Substitutions in an antibody Fv against a DeoR family transcriptional regulator

The binder, an antibody Fv, covers a surface of a DeoR family transcriptional regulator formed by two helices, the loop between them and a stretch near the C-terminus. The helices present aliphatic and aromatic side chains among polar ones. All structures and changes in binding here come from computation, not from measurement.

Target, possibly one domain of the full protein: MSARDRQQAIRRLFAQQPGPLRTGQVWQYCRAHGLAPCRATVRRDLEKLTARGVLRPEGPENARVYWLRFGGDR

Starting design: VH: EVQLVESGGGLVQPGRSLTLSCGASGFTFSNSNMHWVRQAPGKGLEWVSGINKDGSEKGYADSVKGRFIISRDNAKNSLYLHMRSLTAEDTALYYCAKFTYTLDEGFTYDAYWGQGTLVTVSS VL: QSVLTQPPSVSAAPGQKVAISCSGSTSILRNNYVSWYQQFPGTAPKLLLYDNNFRASGIPDRFSGSKSGTSATLGITGLQTGDEAVYFCSTLDISKDAWLFGGGTKLTVL

This is the structural model for those sequences.
Amino acid sequence: MSARDRQQAIRRLFAQQPGPLRTGQVWQYCRAHGLAPCRATVRRDLEKLTARGVLRPEGPENARVYWLRFGGDR
Amino acid sequence: EVQLVESGGGLVQPGRSLTLSCGASGFTFSNSNMHWVRQAPGKGLEWVSGINKDGSEKGYADSVKGRFIISRDNAKNSLYLHMRSLTAEDTALYYCAKFTYTLDEGFTYDAYWGQGTLVTVSS
Amino acid sequence: QSVLTQPPSVSAAPGQKVAISCSGSTSILRNNYVSWYQQFPGTAPKLLLYDNNFRASGIPDRFSGSKSGTSATLGITGLQTGDEAVYFCSTLDISKDAWLFGGGTKLTVL
Repeated sequence: MSARDRQQAIRRLFAQQPGPLRTGQVWQYCRAHGLAPCRATVRRDLEKLTARGVLRPEGPENARVYWLRFGGDR
Repeated sequence: EVQLVESGGGLVQPGRSLTLSCGASGFTFSNSNMHWVRQAPGKGLEWVSGINKDGSEKGYADSVKGRFIISRDNAKNSLYLHMRSLTAEDTALYYCAKFTYTLDEGFTYDAYWGQGTLVTVSS
Repeated sequence: QSVLTQPPSVSAAPGQKVAISCSGSTSILRNNYVSWYQQFPGTAPKLLLYDNNFRASGIPDRFSGSKSGTSATLGITGLQTGDEAVYFCSTLDISKDAWLFGGGTKLTVL
């Protein structure tokens, strides 16, 4: 499973559940679908999707949530 | 328990307008994307329109673009479909629907549908 | 015309098995997950499967799903007369932010 394919699956999740979601919730989804080997992989994906303007982070690092940025993936 | 109750259907003449309503309960309406899906008699399901939780993004099927407007009132837990320039091809049972994940100690996905409200467009 | 193509009908005897296909273009099915619904006459659709092969709450494991390339399949084993219904596939076309439904497959249990 490529990182691009996993990040697309995460985008599809947010398209149907726009947020807010914690890293652990996204990890549960990814684990159930066999998309990621560990939580740290998902955290890096969320950081990359945030850097690309797809997701918006809110809150401090230990209580961070994410949601689909306005005008994100159509 | 999640409940979706559609209303406002009826018999209308071609070219007229009609507004459908959906009352929602049993969940936090303002956190949910909502959809209208219709089914013509004896036919399959057709997605008509969707709206995100705060109404800032809306989607429409090509068959209804420019004629239908989806809206919501989160204070009233209500979803609306304003239909203009109706034709016989709009005759259908109109469902209000919610498609969502619940992400706790794992995940589930659920789809909730109302009973539908019938719209008949006929002379 | 439906963008997702299903056979209009299938049939099999009680206790047997059946597969219902759902086909679409590469742009629609390659990277999009498929859901399956069951609908009895006069009732709203009921979710059976989501994300290709996950069962909705309360759905027995004789309902199963798969997806390969541009095709998805709903499998039903141990057929019962109560399984007579119309079955629809569905997917979110993420490029258009629009849901799509197949035309439906009527299952007859003879």

Residues are numbered sequentially along each chain, not by an antibody scheme. Each mutant is built on and compared with the working design, the best so far, which is initially the starting design.

Heavy-chain F99Y is expected to hurt binding badly. F99, in CDR-H3, only grazes target Q16, yet with tyrosine there the complex cannot be modelled reliably. So slight a contact does not explain this, though the added hydroxyl may be hard to accommodate at the base of the loop.

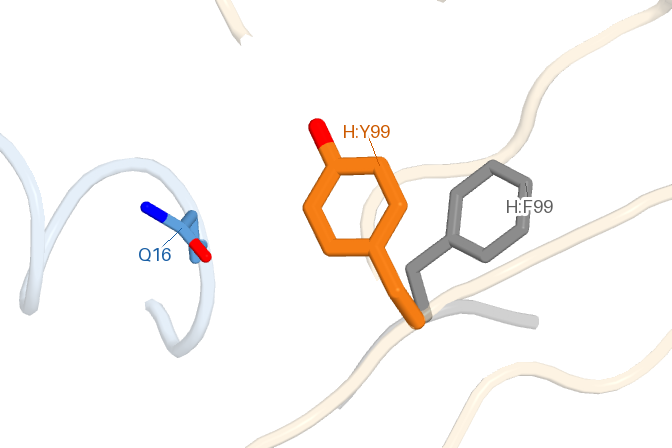
Heavy-chain F99Y near target Q16, with the old side chain gray, the new one orange and target residues blue, as in all the close-ups. Here and below, any dashes link polar atoms that lie close in one sampled model; the discussion ignores those that don't recur across predictions.

Light-chain N31S is expected to make little difference. This CDR-L1 position hydrogen-bonds to target R12 through its backbone both before and after, which probably explains why a smaller polar side chain serves about as well. The working design keeps N31.

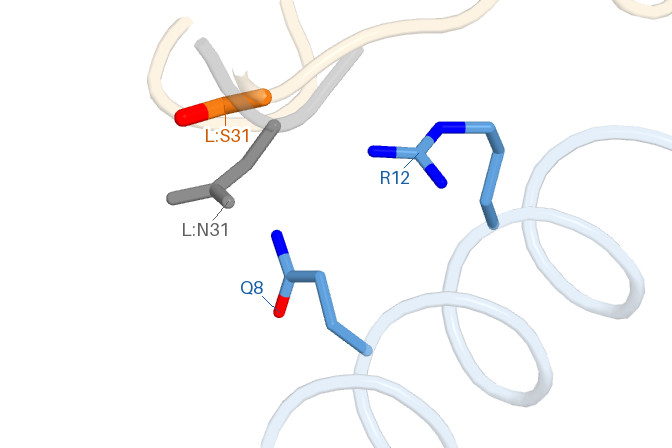
Light-chain N31S with target Q8 and R12.

Together, heavy-chain Y101F and light-chain Y33N are expected to hurt a great deal. Heavy-chain Y101, in CDR-H3, lies against target L13, Q16 and Y29, and light-chain Y33, in CDR-L1, rests on target H33. The mutant has no dependable binding mode. One substitution removes a hydroxyl and the other a whole ring, and either could be responsible.

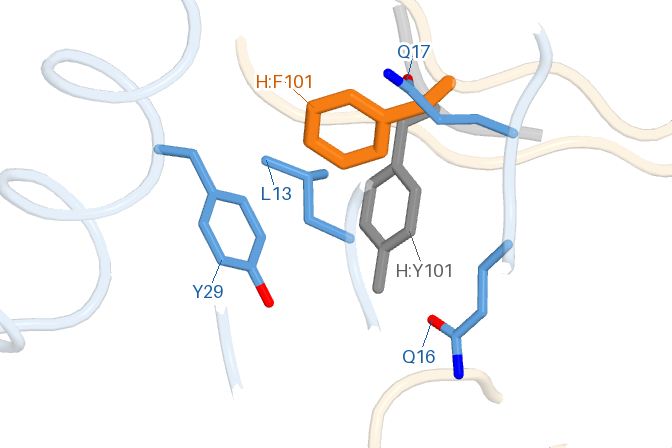
Heavy-chain Y101F with target L13, Q16, Q17 and Y29.

Light-chain D97S is expected to help. In CDR-L3, D97 brushes target R74, the C-terminal residue, whereas serine makes no persistent contact with the target. The contacts do not account for the gain, since aspartate would ordinarily suit a nearby arginine. The working design takes up S97.

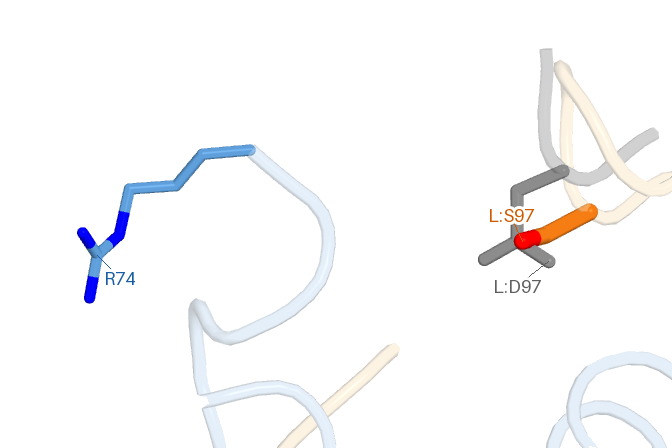
Light-chain D97S with target R74.

Light-chain D51N with light-chain W99E is expected to hurt severely. D51, in CDR-L2, lies against target H33 and hydrogen-bonds to it, while W99, in CDR-L3, covers target Q16. The mutant cannot be placed on the target with confidence. Asparagine may be a poorer partner for histidine than a carboxylate is, and glutamate lacks the broad face of tryptophan, but the effects are not separated.

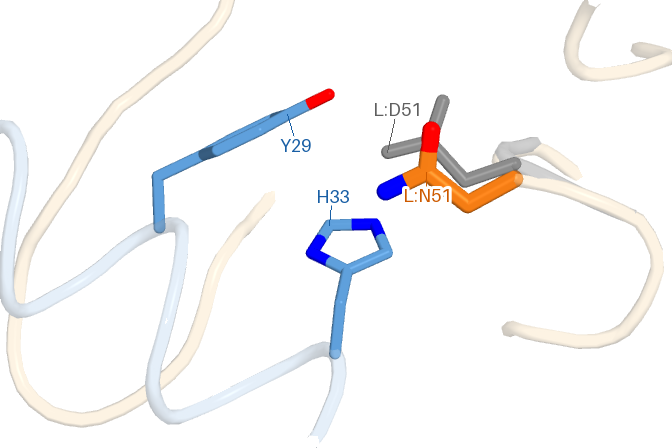
Light-chain D51N, laid onto the earlier design's pose, with target Y29 and H33.

Combining heavy-chain L103D and light-chain N31L is expected to hurt greatly. L103, in CDR-H3, nestles against target L13, Q25 and Y29, and light-chain N31 makes its backbone bond to target R12. The mutant's placement is uncertain. A charge in a largely nonpolar site is a plausible cause, although the leucine introduced in CDR-L1 may also contribute.

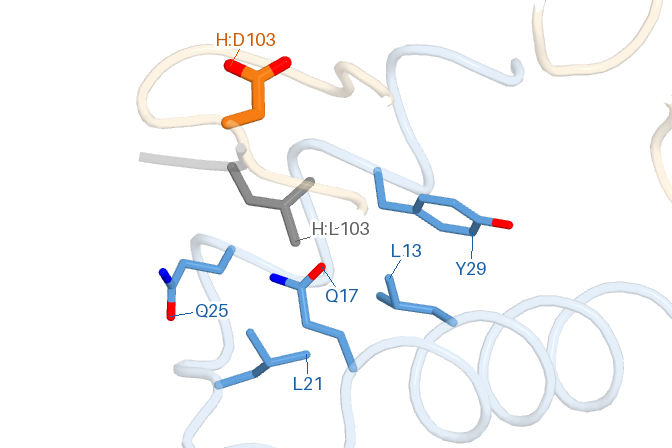
Heavy-chain L103D, laid onto the earlier design's pose, with target L13, Q17, L21, Q25 and Y29.

Heavy-chain N33K plus heavy-chain Y101H is expected to hurt. In CDR-H1, N33 hydrogen-bonds to the backbone of target Q16, and lysine bonds to that of A15 instead. H101 keeps the tyrosine's contacts with target L13, Q16 and Y29, as well as its backbone hydrogen bond to Q17. With so much retained, the cause is unclear: the smaller, more polar ring may cover the site less well, or the lysine charge may be unwelcome.

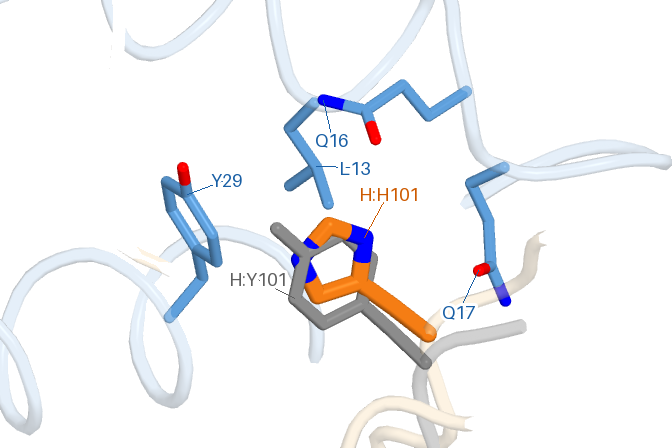
Heavy-chain Y101H with target L13, Q16, Q17 and Y29.

Light-chain Y33R is expected to hurt heavily. The tyrosine ring sits against target H33, and with arginine no trustworthy complex emerges. This single substitution shows that the position matters in its own right. A flexible cation is probably a poor replacement for a ring here, particularly with target R12 nearby.

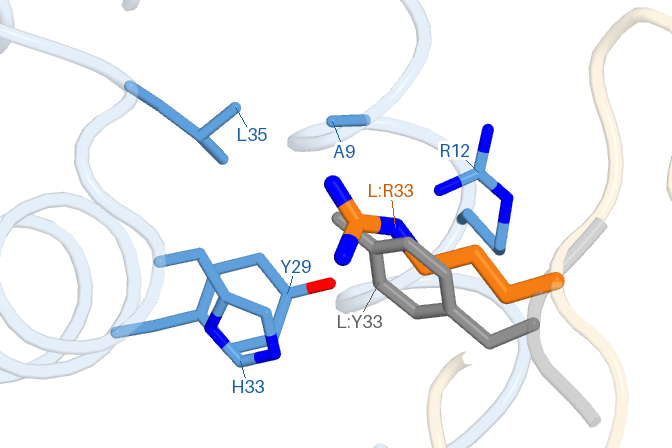
Light-chain Y33R with target A9, R12, Y29, H33 and L35.

For heavy-chain F107M with heavy-chain Y109N, both in CDR-H3, the expectation is that they hurt. Methionine meets target Y29, A32 and H33 just as phenylalanine does. N109 gives up the tyrosine's light touch on target Q16, and heavy-chain N33 gains contact with target P18. A flexible chain may fit the aromatic patch less snugly than a ring, but the loss of Y109 could matter as much.

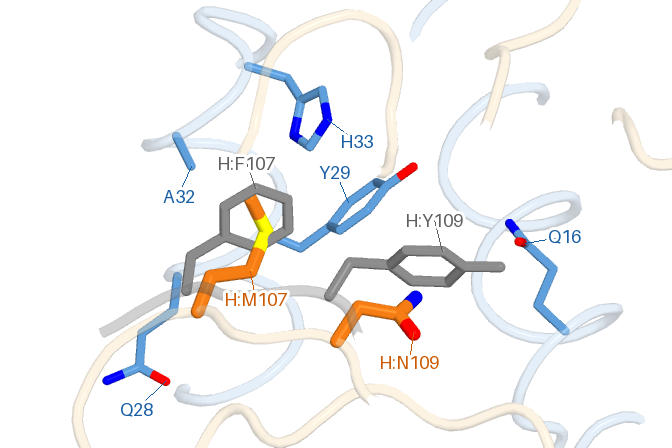
Heavy-chain F107M and Y109N with target Q16, Q28, Y29, A32 and H33.

Heavy-chain Y109F and light-chain Y33F, made together, are expected to hurt. F109 still only skims target Q16, while light-chain F33 extends its contact from target H33 to R12 and Y29. Heavy-chain N33 gains a hydrogen bond to the backbone of target A15. However, heavy-chain K53 leaves target W67, and both heavy-chain T100 and the backbone of heavy-chain Y101 lose their hydrogen bonds to target Q17. Removing the hydroxyls may shift the Fv, buying local packing at the cost of contacts elsewhere.

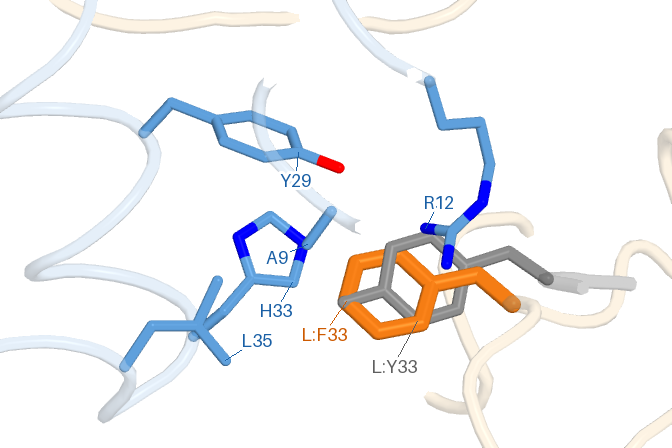
Light-chain Y33F with target A9, R12, Y29, H33 and L35.

Light-chain N31D paired with light-chain F54V is expected to hurt sharply. N31 supplies the backbone bond to target R12, and F54, in CDR-L2, lies over target A32 and H33. No convincing complex is found for the mutant. Valine may be too short to replace the ring, and although serine is tolerated at light-chain position 31, a charge there need not be.

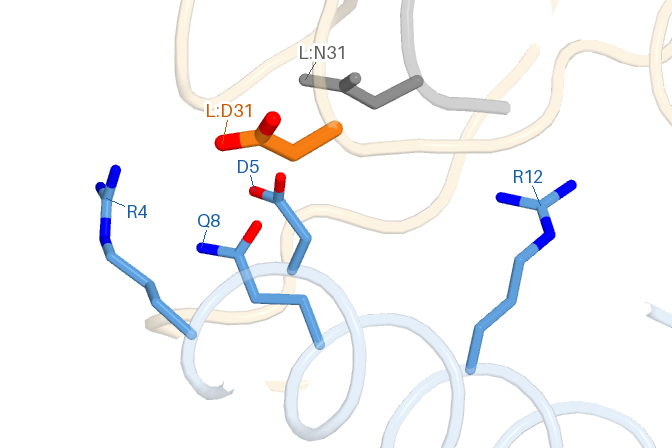
Light-chain N31D with target R4, D5, Q8 and R12.

Heavy-chain F107Y alongside light-chain D51Y is expected to hurt very much. Both original residues meet target H33, F107 by packing that extends to Y29 and A32, and D51 by packing and a hydrogen bond. The mutant's position on the target is unresolved. Adding bulk at both sites may crowd the histidine, and its carboxylate partner is lost too.

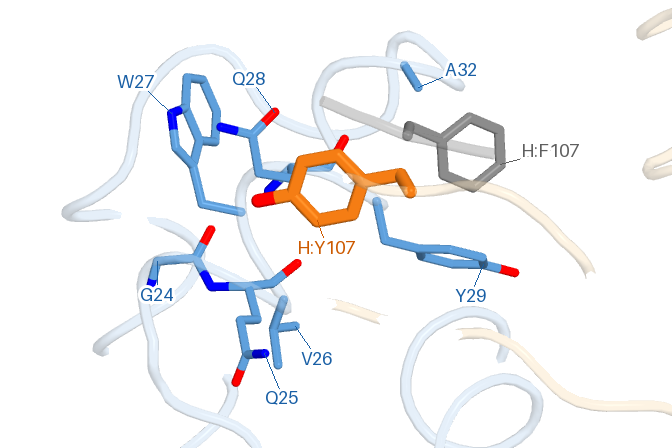
Heavy-chain F107Y, laid onto the earlier design's pose, with target Q25, Q28, Y29, A32 and neighboring residues.

Heavy-chain N31M is expected neither to help nor to hurt appreciably. In the working design this CDR-H1 asparagine has no lasting target contact, while methionine reaches target P20. A nonpolar contact at the rim apparently adds little, and the asparagine stays.

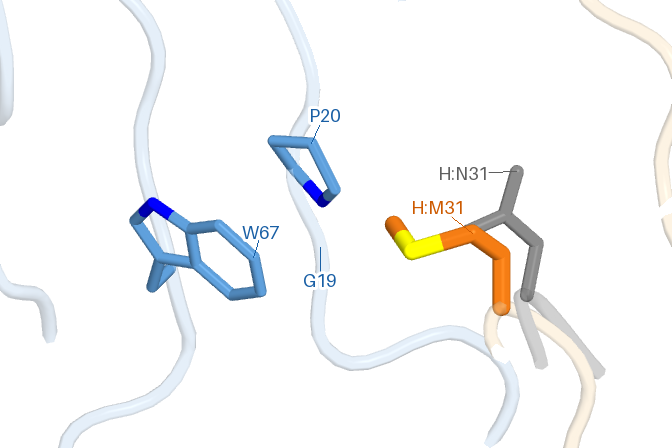
Heavy-chain N31M with target G19, P20 and W67.

Heavy-chain L103I with heavy-chain F107G is expected to hurt badly. L103 sits against target L13, Q25 and Y29, and F107 against Y29, A32 and H33, so the two share the target tyrosine. The mutant yields no reliable model. Glycine removes a whole ring and may loosen CDR-H3, while isoleucine branches closer to the backbone than leucine. Their separate costs are unknown.

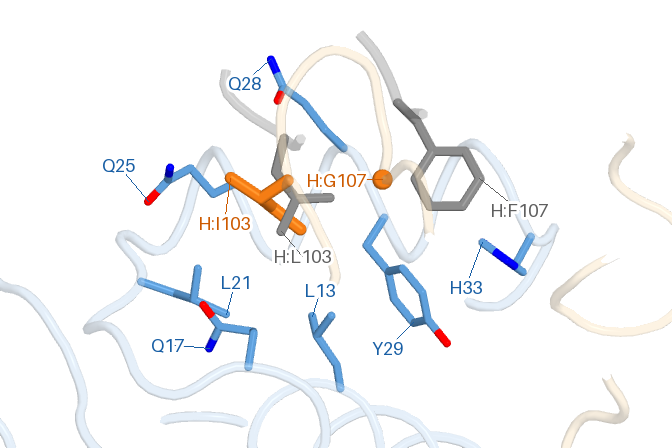
Heavy-chain L103I and F107G with target L13, Q17, L21, Q25, Q28, Y29 and H33.

Heavy-chain N52R and heavy-chain K53N, neighbors in CDR-H2, are together expected to help greatly. N52 has no sustained target contact, but arginine lies along target L68 and hydrogen-bonds to the backbone of L68 and R69. K53 bonds to the backbone of target G19 and touches W67, whereas N53 rests on P18. Heavy-chain N33 also gains contact with target P18 and a bond to the A15 backbone, while heavy-chain Y101 loses its packing against Q16.

Arginine's length and hydrogen-bond donors suit exposed backbone carbonyls, and replacing the lysine avoids adjacent positive charges. Both are plausible contributions, but neither substitution is tested alone. The pair enters the working design.

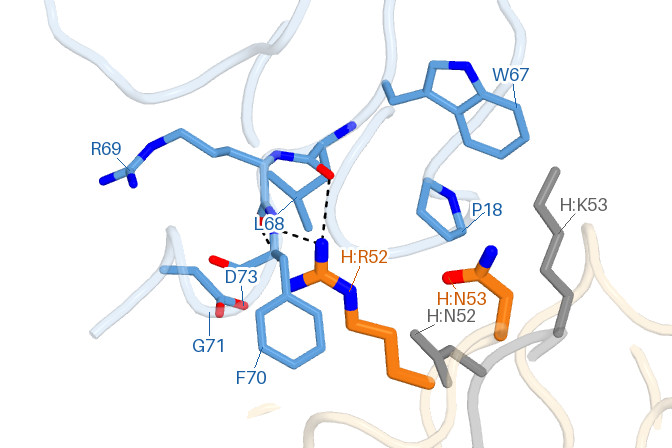
Heavy-chain N52R and K53N with target P18, W67, L68, R69, F70, G71 and D73.

Heavy-chain N53D with heavy-chain D104R is expected to hurt. D53 stays against target P18. In CDR-H3, D104 forms a salt bridge with target R22 and a hydrogen bond to Q25, and arginine loses both, merely grazing Q28. Elsewhere in the heavy chain, R52 gains contact with target P18, Y101 regains Q16, and L103 trades Y29 for L21. Reversing the charge opposite target R22 is the likelier cause, though the new charge on D53 may add to it.

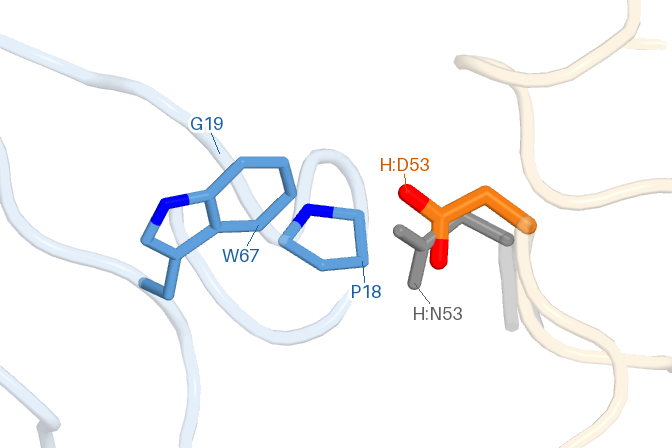
Heavy-chain N53D with target P18, G19 and W67.

Heavy-chain Y101N plus light-chain F54I is expected to hurt severely. Y101 lies against target L13, Q17 and Y29 and bonds to Q17 through its backbone, while F54 covers target A32 and H33. The mutant has no well-defined placement. Each substitution removes an aromatic face from the target's helices, and either loss might be enough.

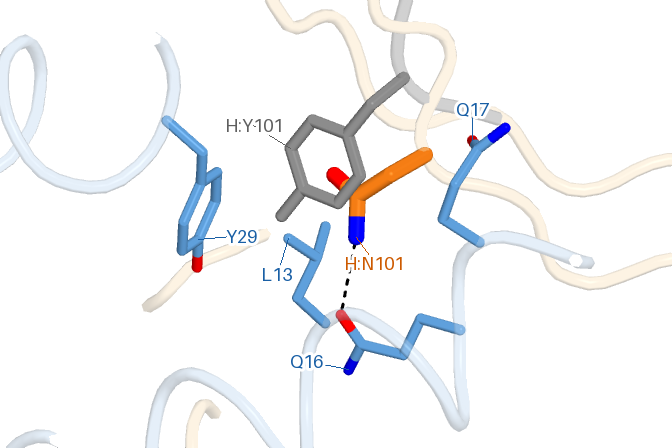
Heavy-chain Y101N with target L13, Q16, Q17 and Y29.

The best design overall carries light-chain D97S and heavy-chain N52R and K53N. Its interface is modelled with confidence, and it is predicted to bind far better than the starting design.

Final design: VH: EVQLVESGGGLVQPGRSLTLSCGASGFTFSNSNMHWVRQAPGKGLEWVSGIRNDGSEKGYADSVKGRFIISRDNAKNSLYLHMRSLTAEDTALYYCAKFTYTLDEGFTYDAYWGQGTLVTVSS VL: QSVLTQPPSVSAAPGQKVAISCSGSTSILRNNYVSWYQQFPGTAPKLLLYDNNFRASGIPDRFSGSKSGTSATLGITGLQTGDEAVYFCSTLDISKSAWLFGGGTKLTVL

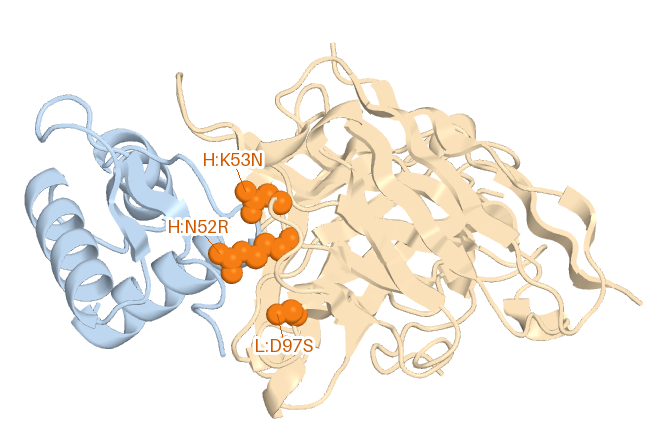
The whole final complex, with the target pale blue, the binder pale orange and the side chains that differ from the start as orange spheres.

On the target's helices, the predictions favor aromatic and aliphatic cover: heavy-chain Y101 and L103 against target L13 and Y29, and heavy-chain F107 with light-chain Y33 and F54 around target H33. Light-chain W99 and heavy-chain Y109 flank target Q16. Every mutant altering one of these residues is expected to hurt, though only light-chain Y33 is changed alone.

Around that core, the predictions favor well-placed polar partners: light-chain D51 for target H33, heavy-chain D104 for R22 and Q25, heavy-chain T100 and the Y101 backbone for Q17, and heavy-chain N33 for the A15 and Q16 backbone. In CDR-H2 they favor R52 and N53 as a pair, with the long donor reaching the target backbone at L68 and R69 and the short neutral residue beside P18. They also prefer serine to aspartate at light-chain position 97, and are indifferent to serine at light-chain position 31 or methionine at heavy-chain position 31.

The changes to avoid, on these predictions, are arginine at light-chain position 33 and tyrosine at heavy-chain position 99. On the weaker evidence of paired substitutions, they also include shrinking the core rings, putting charge in the nonpolar patch, crowding target H33 and setting a positive charge against target R22.